Student: The site on this target, a mosquito MD-2-related lipid-recognition domain-containing protein, has a loop arginine standing beside a proline and a run of hydrophobic residues. What suits that surface in a 91-residue helical minibinder?

The target sequence: MAILKLSSVFSVLLLATSTVMGAGVATHPCSGGRPIPTEVRVEGCTVPPCDLVRGSDAIMDMDFTAPFAASNLRTEVVATALGVTAPFELPADRAAACNWLLNAQCPISANEDITYRLSMPVLLIYPRVSLTVEINLVDDAGQSLACFMLDARVVSGRVA

The starting binder: NPEALDALESLEAVIERIRYLERYEPEEYHVAIFLIAMIVRSYADSGGEGTEELIEELVDRVVEAARRSGLRNYREFRRRYIRRVRRILSQ

Predicted starting complex, target first:
């Protein structure tokens, strides 16, 4: 574009501004025919497995088209590591998904295009293992509005 | 299995944190249960026998650390946590 014709200083600036939130990452469908998001973006990740850095939050944005209306939304997380699958309790403020819609407010309508942001704490006491994380956005009845599975890896944070 | 060793290392770190907590912190105990399940699964997958004894041993290490930090209901805690580990592993 016209910006690319400019000096090397401008090229450096473009690199600095393009690192906030990347393009979509590959995900897998959840079981049971649960609705698939339009796109998932993970901060700091281009190609899974995505690094989940201990001592920080993993930030994930999910674009989806609401398949039905919902008054409330809750995020449910399930992790699978070393052959073990278990529910993963988000802090209540992060699981209250209505507060994390970037372009909408609950109640939401059917066919509404929504961007949801998950800020998932990654605790320092987590093991450095590969895992699959299932992120499931549900209504009060437990019906899924969007669900994806992401291949990830827990890694050490920077020096404490 | 380096990931199983990392899970054991993490469990030891969690046990040490619990030992010096002034009050119950549910996240440390929740992580401990998941870590125990991962360790036991890896042990069983490598041909290990006596998985029930291993569950009890690992839970007892957490309970002992919790007792030192002031946990009073440790027998009920022990029973509940063994049951939770078993449920995870049965899936």
């Amino acid at each position: 574009m016209a910006i690319l014709k400019l000096s090397s200083v401008f090229s450096v600036l473009l690199l600095a501004t393009s690192t906030v939130m990347g393009a979509g990452v590959a995900t897998h469908p959840c079981s049971g025919g649960r609705p698939i998001p339009t796109e998932v973006r993970v901060e700091g990740c281009t190609v899974p497995p995505c690094d989940l850095v201990r001592g920080s939050d993993a930030i994930m944005d999910m674009d989806f088209t609401a398949p039905f209306a919902a008054s409330n939304l809750r995020t449910e997380v399930v992790a699978t590591a070393l052959g073990v699958t278990a529910p993963f309790e988000l802090p209540a403020d992060r699981a209250a998904a209505c507060n994390w819609l970037l372009n909408a407010q609950c109640p939401i309508s059917a066919n509404e295009d929504i961007t949801y942001r998950l800020s998932m704490p990654v605790l320092l006491i987590y093991p450095r293992v590969s895992l699959t994380v299932e992120i499931n956005l549900v209504d009060d009845a437990g019906q899924s509005l969007a669900c994806f599975m992401l291949d990830a890896r827990v890694v050490s944070g920077r020096v404490a | 299995n380096p990931e199983a060793l990392d899970a054991l290392e993490s469990l030891e770190a969690v046990i040490e944190r619990i030992r010096y907590l002034e009050r119950y912190e549910p996240e440390e105990y929740h992580v401990a249960i998941f870590l125990i399940a991962m360790i036991v699964r890896s042990y069983a997958d490598s041909g290990g026998e006596g998985t029930e004894e291993l569950i009890e041993e690992l839970v007892d290490r957490v309970v002992e650390a919790a007792r030192r930090s002031g946990l009073r209901n440790y027998r009920e805690f022990r029973r509940r946590y063994i049951r939770r580990v078993r449920r995870i592993l049965s899936q």

Tutor: We can compare each mutant with the working design, the best so far. All structures and outcomes here are computed, not measured.

Student: The binder's Val14 rests on target Ile125, and its Ala37 on target Val84. Is Val14→Gln + Ala37→Val predicted to improve recognition?

Tutor: No, predicted recognition worsens greatly, with no reliable placement on the target. Glutamine may be too polar for Ile125, or valine too bulky against Val84.

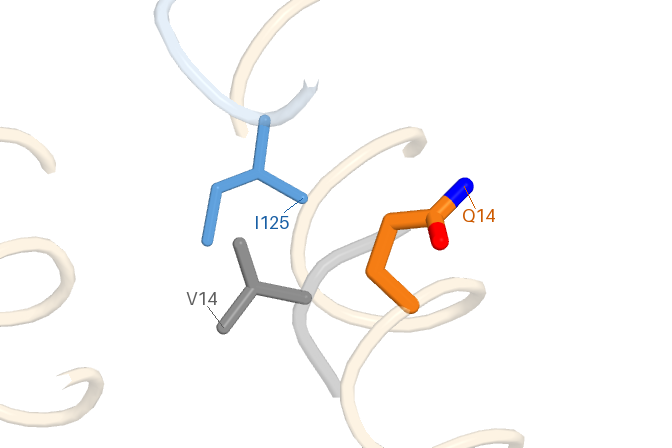
Val14→Gln near target Ile125, overlaid on the earlier pose, with the old side chain gray, the new one orange and the target blue. In every panel, a dashed line is a polar contact in that particular model; only those that persist from model to model count as bonds in the text.

Student: Binder Glu3 hydrogen-bonds to target Ser130 and lies against Leu82 and Val129, while binder Ser10 touches target Pro127. Does modelled binding rise after Glu3→Met + Ser10→Asn + Ala37→Met?

Tutor: No, it falls steeply, and no convincing complex emerges. Methionine cannot reproduce glutamate's hydrogen bonds, though the other mutations could also contribute.

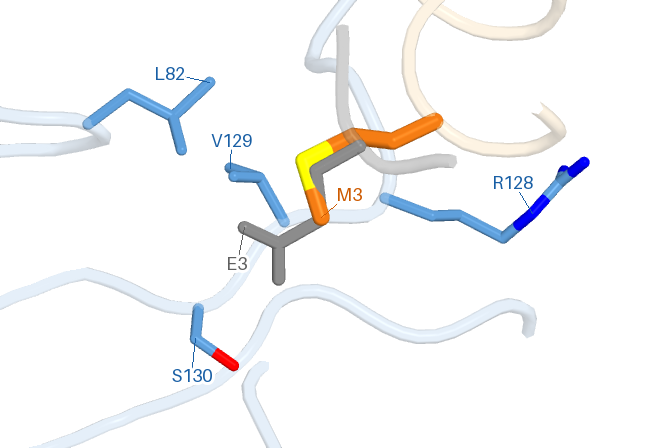
Glu3→Met beside target Leu82, Arg128, Val129 and Ser130.

Student: Binder Glu27 only grazes target Leu123. Is Glu3→Ile + Glu27→Lys expected to keep, gain or lose binding?

Tutor: Likely to lose a great deal, with the docking left uncertain. Glu27 had little contact to give up, so I suspect the missing bonds to Ser130.

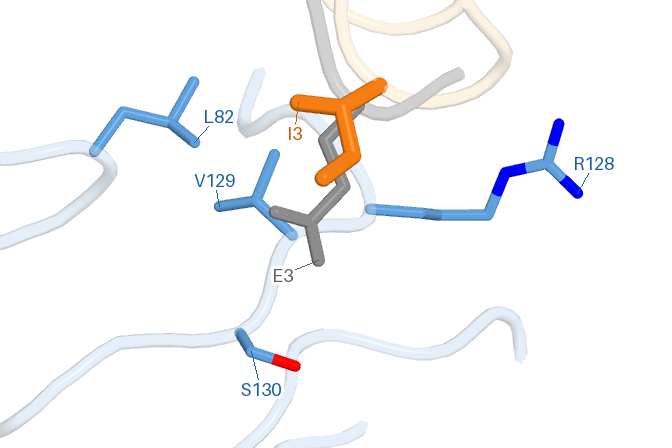
Glu3→Ile among target Leu82, Arg128, Val129 and Ser130.

Student: Binder Phe34 covers target Ala79, Val84 and Ala86, and binder Ile88 also meets Ala86. Should Glu3→Arg + Phe34→Ser + Ile88→Phe go into affinity maturation?

Tutor: No; it seems to undermine predicted binding severely, leaving no trustworthy pose. Reversing a charge near target Arg128 and stripping away hydrophobic cover are both plausible causes.

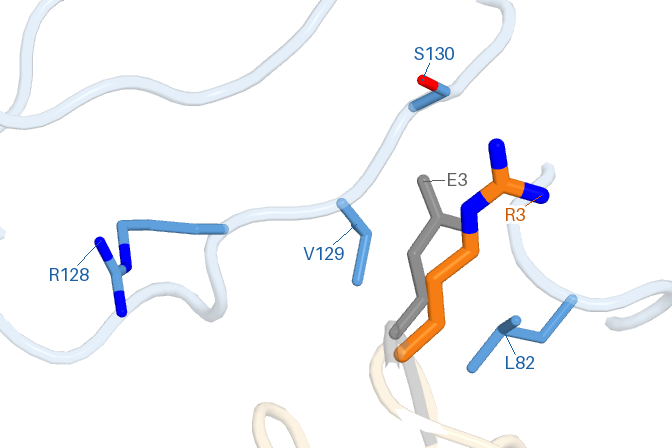
Glu3→Arg with target Leu82, Arg128, Val129 and Ser130.

Student: Binder Leu35 sits against target Pro127. Which way does predicted binding move with Phe34→Ile + Leu35→Ile?

Tutor: Neither way, so we keep the starting design. Ile35 still meets Pro127, and Ile34 retains only Ala86. Other contacts shuffle, but the aromatic ring appears dispensable.

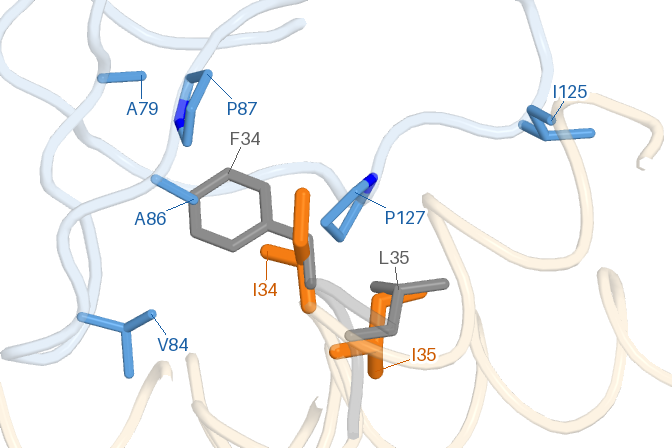
Phe34→Ile + Leu35→Ile facing target Ala79, Val84, Ala86 and Pro127.

Student: Binder Arg41 lies over target Gly83 and Val84, hydrogen-bonding to the glycine's backbone. Does Ala37→Ile + Arg41→Tyr make a weaker binder in the prediction?

Tutor: Yes, much weaker, without a dependable binding mode. A branched side chain and a rigid ring may crowd the surface around Val84.

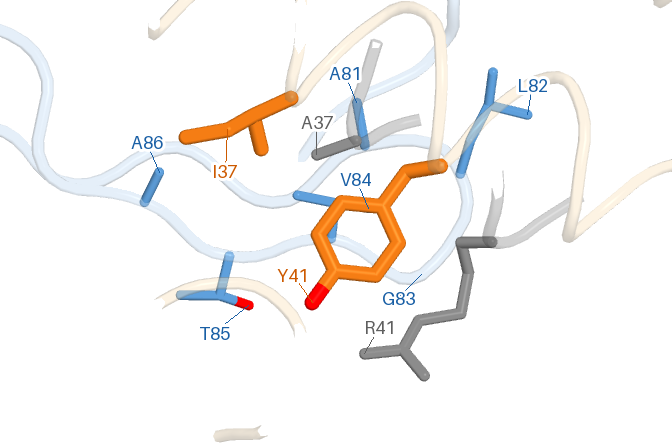
Ala37→Ile + Arg41→Tyr overlaid on the earlier pose, near target Gly83 and Val84.

Student: Binder His30 touches target Glu89, while binder Tyr43 and Glu76 have no lasting target contact. Does His30→Arg + Tyr43→His + Glu76→Ala improve computed recognition?

Tutor: Yes, it improves, and this becomes the working design. Arg30 forms a salt bridge with Glu89, while His43 and Ala76 stay off the interface. The charge pair is the likeliest reason, though it is not isolated. The gain comes despite binder Phe34 leaving Ala79 and Val84, and binder Ile88 leaving Ala86.

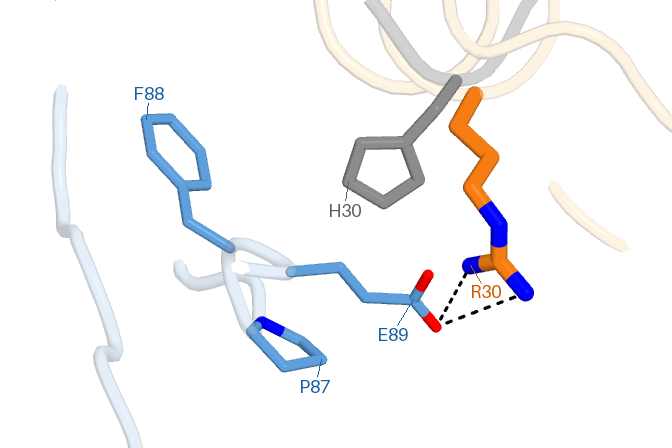
His30→Arg beside target Pro87, Phe88 and Glu89.

Student: Neither Glu49, in a binder loop, nor Phe77, in its fourth helix, holds onto the target. Does predicted binding rise after Glu49→Gly + Phe77→Leu?

Tutor: No, it falls. The replacements make no steady contact either, so the interface offers no explanation. Perhaps the binder's own fold is less well supported.

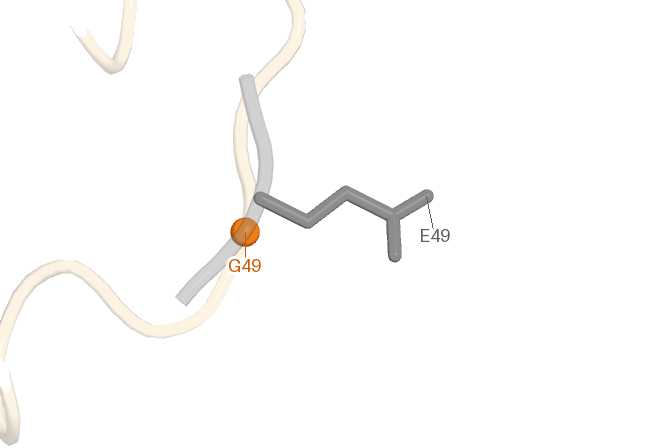
Glu49→Gly, with no target residue close enough to draw.

Student: Binder Glu3 still bonds to target Ser130, and Arg30 now pairs with target Glu89. What is expected of Glu3→Arg + Arg30→Tyr?

Tutor: It is likely to lose binding heavily, and no clear docking remains. Both polar attachments are replaced at once, so their shares cannot be separated.

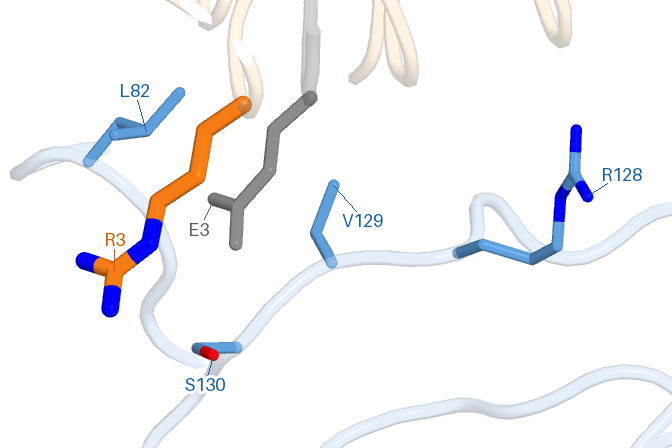
Glu3→Arg near target Leu82, Arg128, Val129 and Ser130.

Student: Binder Arg17 leans on target Ile125, and Met38 on target Leu82 and Val84. Should Glu3→Tyr + Arg17→Trp + Met38→Tyr be taken forward?

Tutor: No; modelled binding suffers badly, and the placement is unreliable. The rings may not fit, and Glu3's carboxylate is gone again.

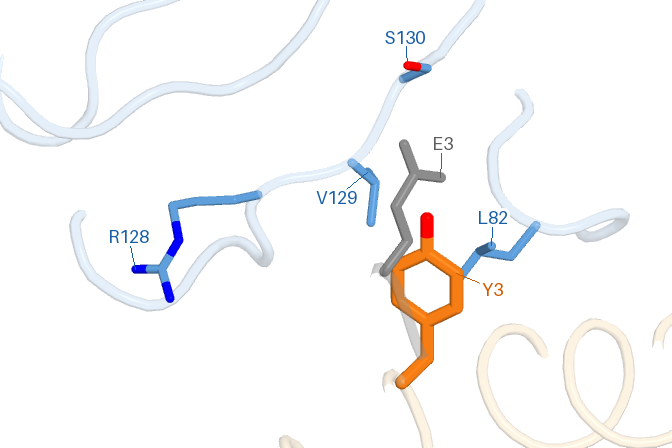
Glu3→Tyr overlaid on the earlier pose, by target Leu82, Val129 and Ser130.

Student: Binder Asp6 touches target Pro127 and forms a salt bridge with Arg128, while binder Arg41 now just rests on Gly83. Which way does computed binding go with Asp6→Asn + Arg41→Met?

Tutor: Upward, making this the working design. Asn6 hydrogen-bonds to both the backbone and side chain of Arg128, and Met41 covers Gly83 and Val84. Binder Glu27 and Met38 also pick up target Leu123 and Pro127, respectively. An amide can donate and accept hydrogen bonds, and methionine suits a nonpolar patch, so either mutation could be responsible.

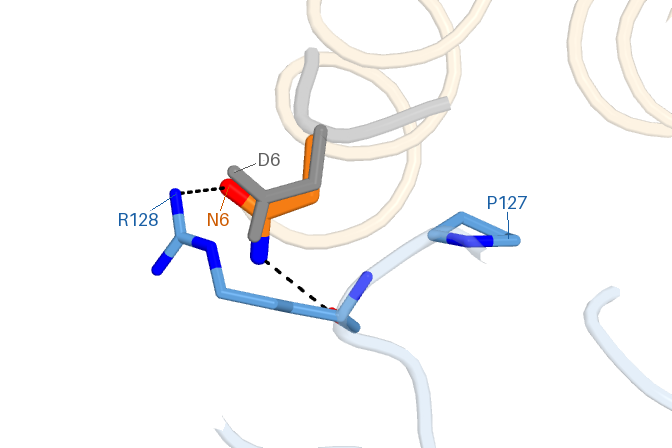
Asp6→Asn against target Pro127 and Arg128.

Student: Binder Val31 touches target Ile125 and Tyr126, Phe34 touches Ala86, and Met41 spans Gly83 and Val84. Is Val31→Thr + Phe34→Ile + Met41→Lys predicted to bind more weakly?

Tutor: Not weaker, just about equivalent, so the working design stands. Thr31 keeps only Ile125, while Ile34 and Lys41 preserve their positions' contacts. Lysine's long carbon chain probably stands in for methionine.

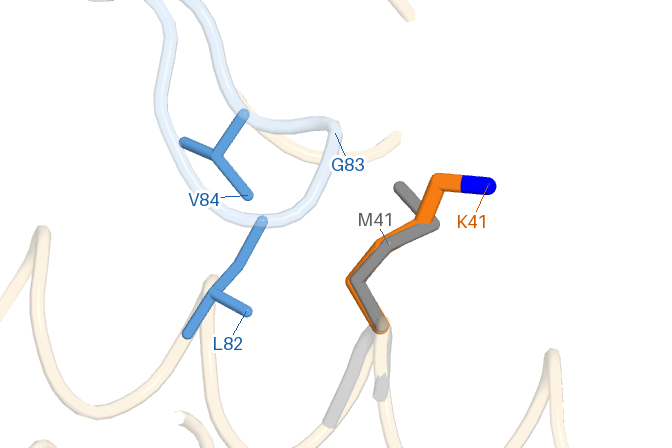
Met41→Lys over target Leu82, Gly83 and Val84.

Student: Binder Glu9 forms a salt bridge with target Arg128, Leu35 meets Pro127, and Ser42 brushes Leu82. Does Glu9→His + Leu35→Ile + Ser42→Ala improve predicted recognition?

Tutor: No, it worsens sharply. Ile35 keeps Pro127, but His9 and Ala42 make no lasting contact. Since Ile35 was tolerated earlier, the lost salt bridge is my main suspect.

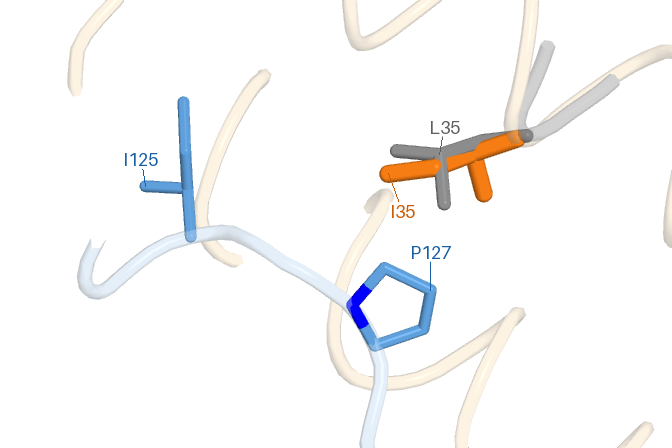
Leu35→Ile beside target Ile125 and Pro127.

Student: Binder Val14 and Ala37 still rest on target Ile125 and Val84, respectively. Does modelled binding rise after Val14→Met + Ala37→Met?

Tutor: No, it drops a long way, and the binder shifts. Met37 now meets Ile125, Tyr126 and Pro127, while Met14 merely skims Val84. Binder Glu3 loses Leu82, and Arg17 loses Ile125. The original arrangement apparently lacks room for the longer side chains.

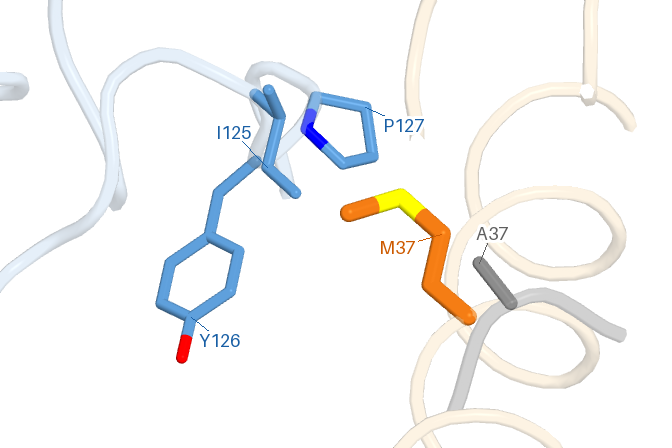
Ala37→Met by target Ile125, Tyr126 and Pro127, with the old binder overlaid on the new pose.

Student: Binder Ala7 lightly touches target Leu82 and Pro127, with Val14 on Ile125 and Phe34 on Ala86. Should we expect Ala7→Phe + Val14→Phe + Phe34→Asn to keep binding?

Tutor: It is likely to lose much of it, with no credible pose. The new rings may crowd the first helix's contact face, and asparagine is a poor match for Ala86.

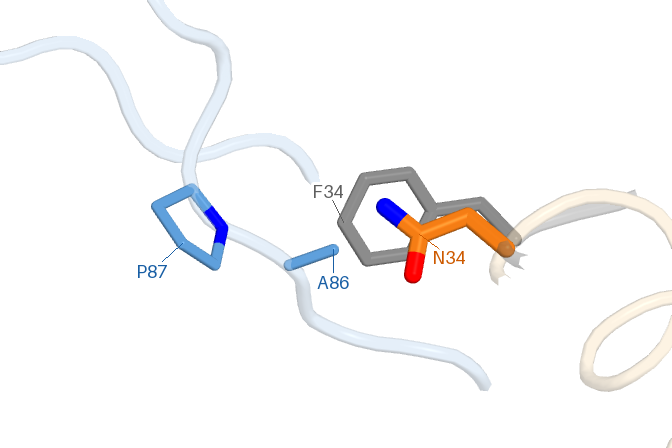
Phe34→Asn overlaid on the earlier pose, near target Ala86 and Pro87.

Student: Binder Arg17, Glu27 and Phe34 contact target Ile125, Leu123 and Ala86, respectively. Does Arg17→Tyr + Glu27→Leu + Phe34→Glu belong in affinity maturation?

Tutor: No; it seems very damaging to predicted binding, and the docking is unresolved. A charge against nonpolar Ala86 could be costly, as could another ring at position 17.

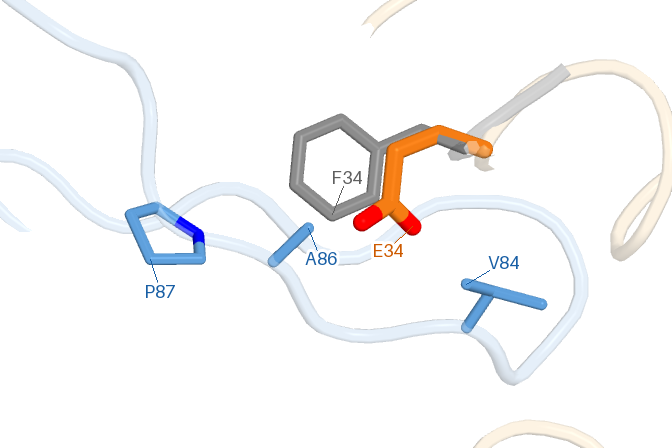
Phe34→Glu near target Val84, Ala86 and Pro87.

Student: With binder Val14 on target Ile125, and Met41 on Gly83 and Val84, where does Val14→Ile + Met41→Val send computed binding?

Tutor: Far downward, with no well-defined complex. Valine may lack the reach of arginine, methionine or lysine at 41, or position 14 may resist even slight enlargement.

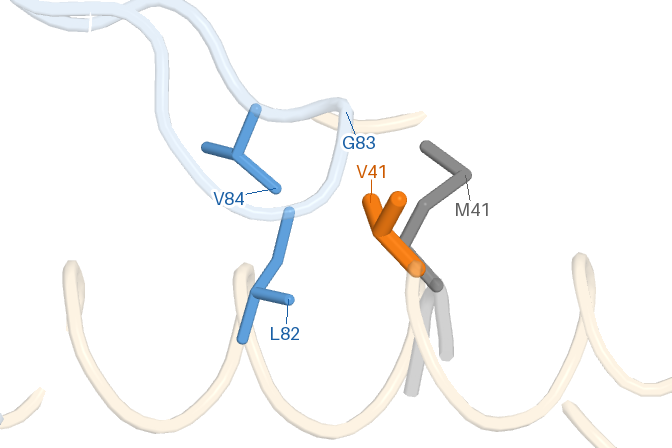
Met41→Val overlaid on the earlier pose, beside target Leu82, Gly83 and Val84.

Student: Binder Glu28 grazes target Ile125, and Met38 contacts Ala81, Leu82, Val84 and Pro127. Is Glu28→Asp + Met38→Leu a weaker binder in the model?

Tutor: Yes, weaker. Asp28 remains marginal, Leu38 misses Pro127, and binder Met41 loses Gly83. New contacts elsewhere, including binder Glu27's hydrogen bond to Tyr126, do not make up the difference. Methionine's flexible length probably spans this site better.

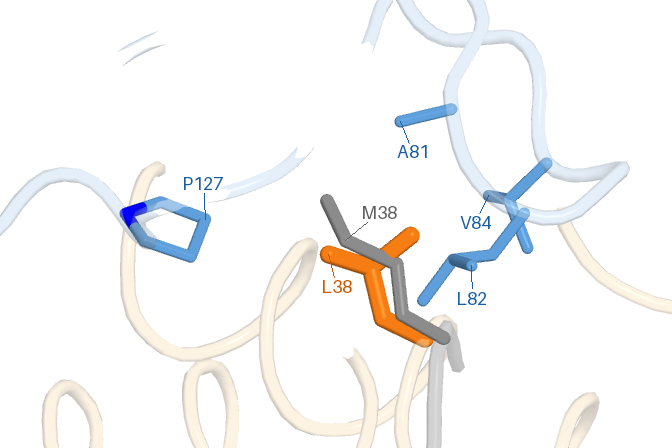
Met38→Leu among target Ala81, Leu82, Val84 and Pro127.

Student: Which design comes out best, then?

Tutor: The one carrying Asp6→Asn + His30→Arg + Arg41→Met + Tyr43→His + Glu76→Ala. It is predicted to bind far better than the start, with a confidently modelled interface.

Its sequence: NPEALNALESLEAVIERIRYLERYEPEEYRVAIFLIAMIVMSHADSGGEGTEELIEELVDRVVEAARRSGLRNYRAFRRRYIRRVRRILSQ

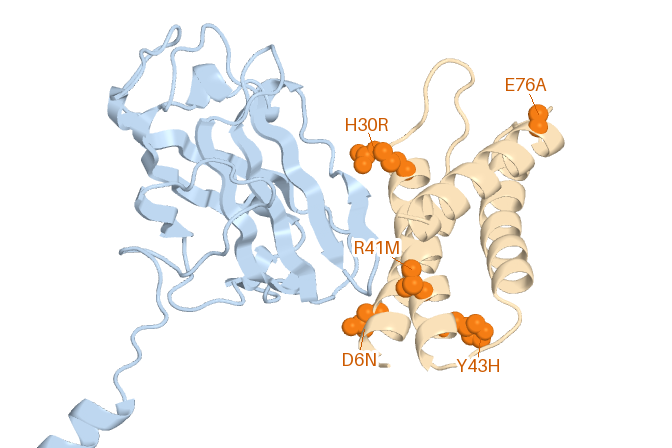
The final complex, with the target pale blue, the binder pale orange and side chains that differ from the start as orange spheres.

Student: What does this target want from a binder?

Tutor: The predictions favor polar attachments around a closely fitted hydrophobic middle. On the binder's first helix, Glu3 bonds to target Ser130, while Asn6 and Glu9 hold target Arg128. On the second, Arg30 pairs with target Glu89.

Between them, the predictions favor Val14 on target Ile125, little Ala37 on Val84, and Met38 reaching from Leu82 to Pro127. Position 34 takes phenylalanine or isoleucine against Ala86, and 35 can take leucine or isoleucine against Pro127. Position 41 suits a long, flexible chain such as methionine or lysine over Gly83 and Val84.

They argue against replacing Glu3 or Glu9, enlarging 14 or 37, making 34 polar, and putting rings at 17, 38 or 41. Every mutant combined mutations, so each single-position preference remains an inference.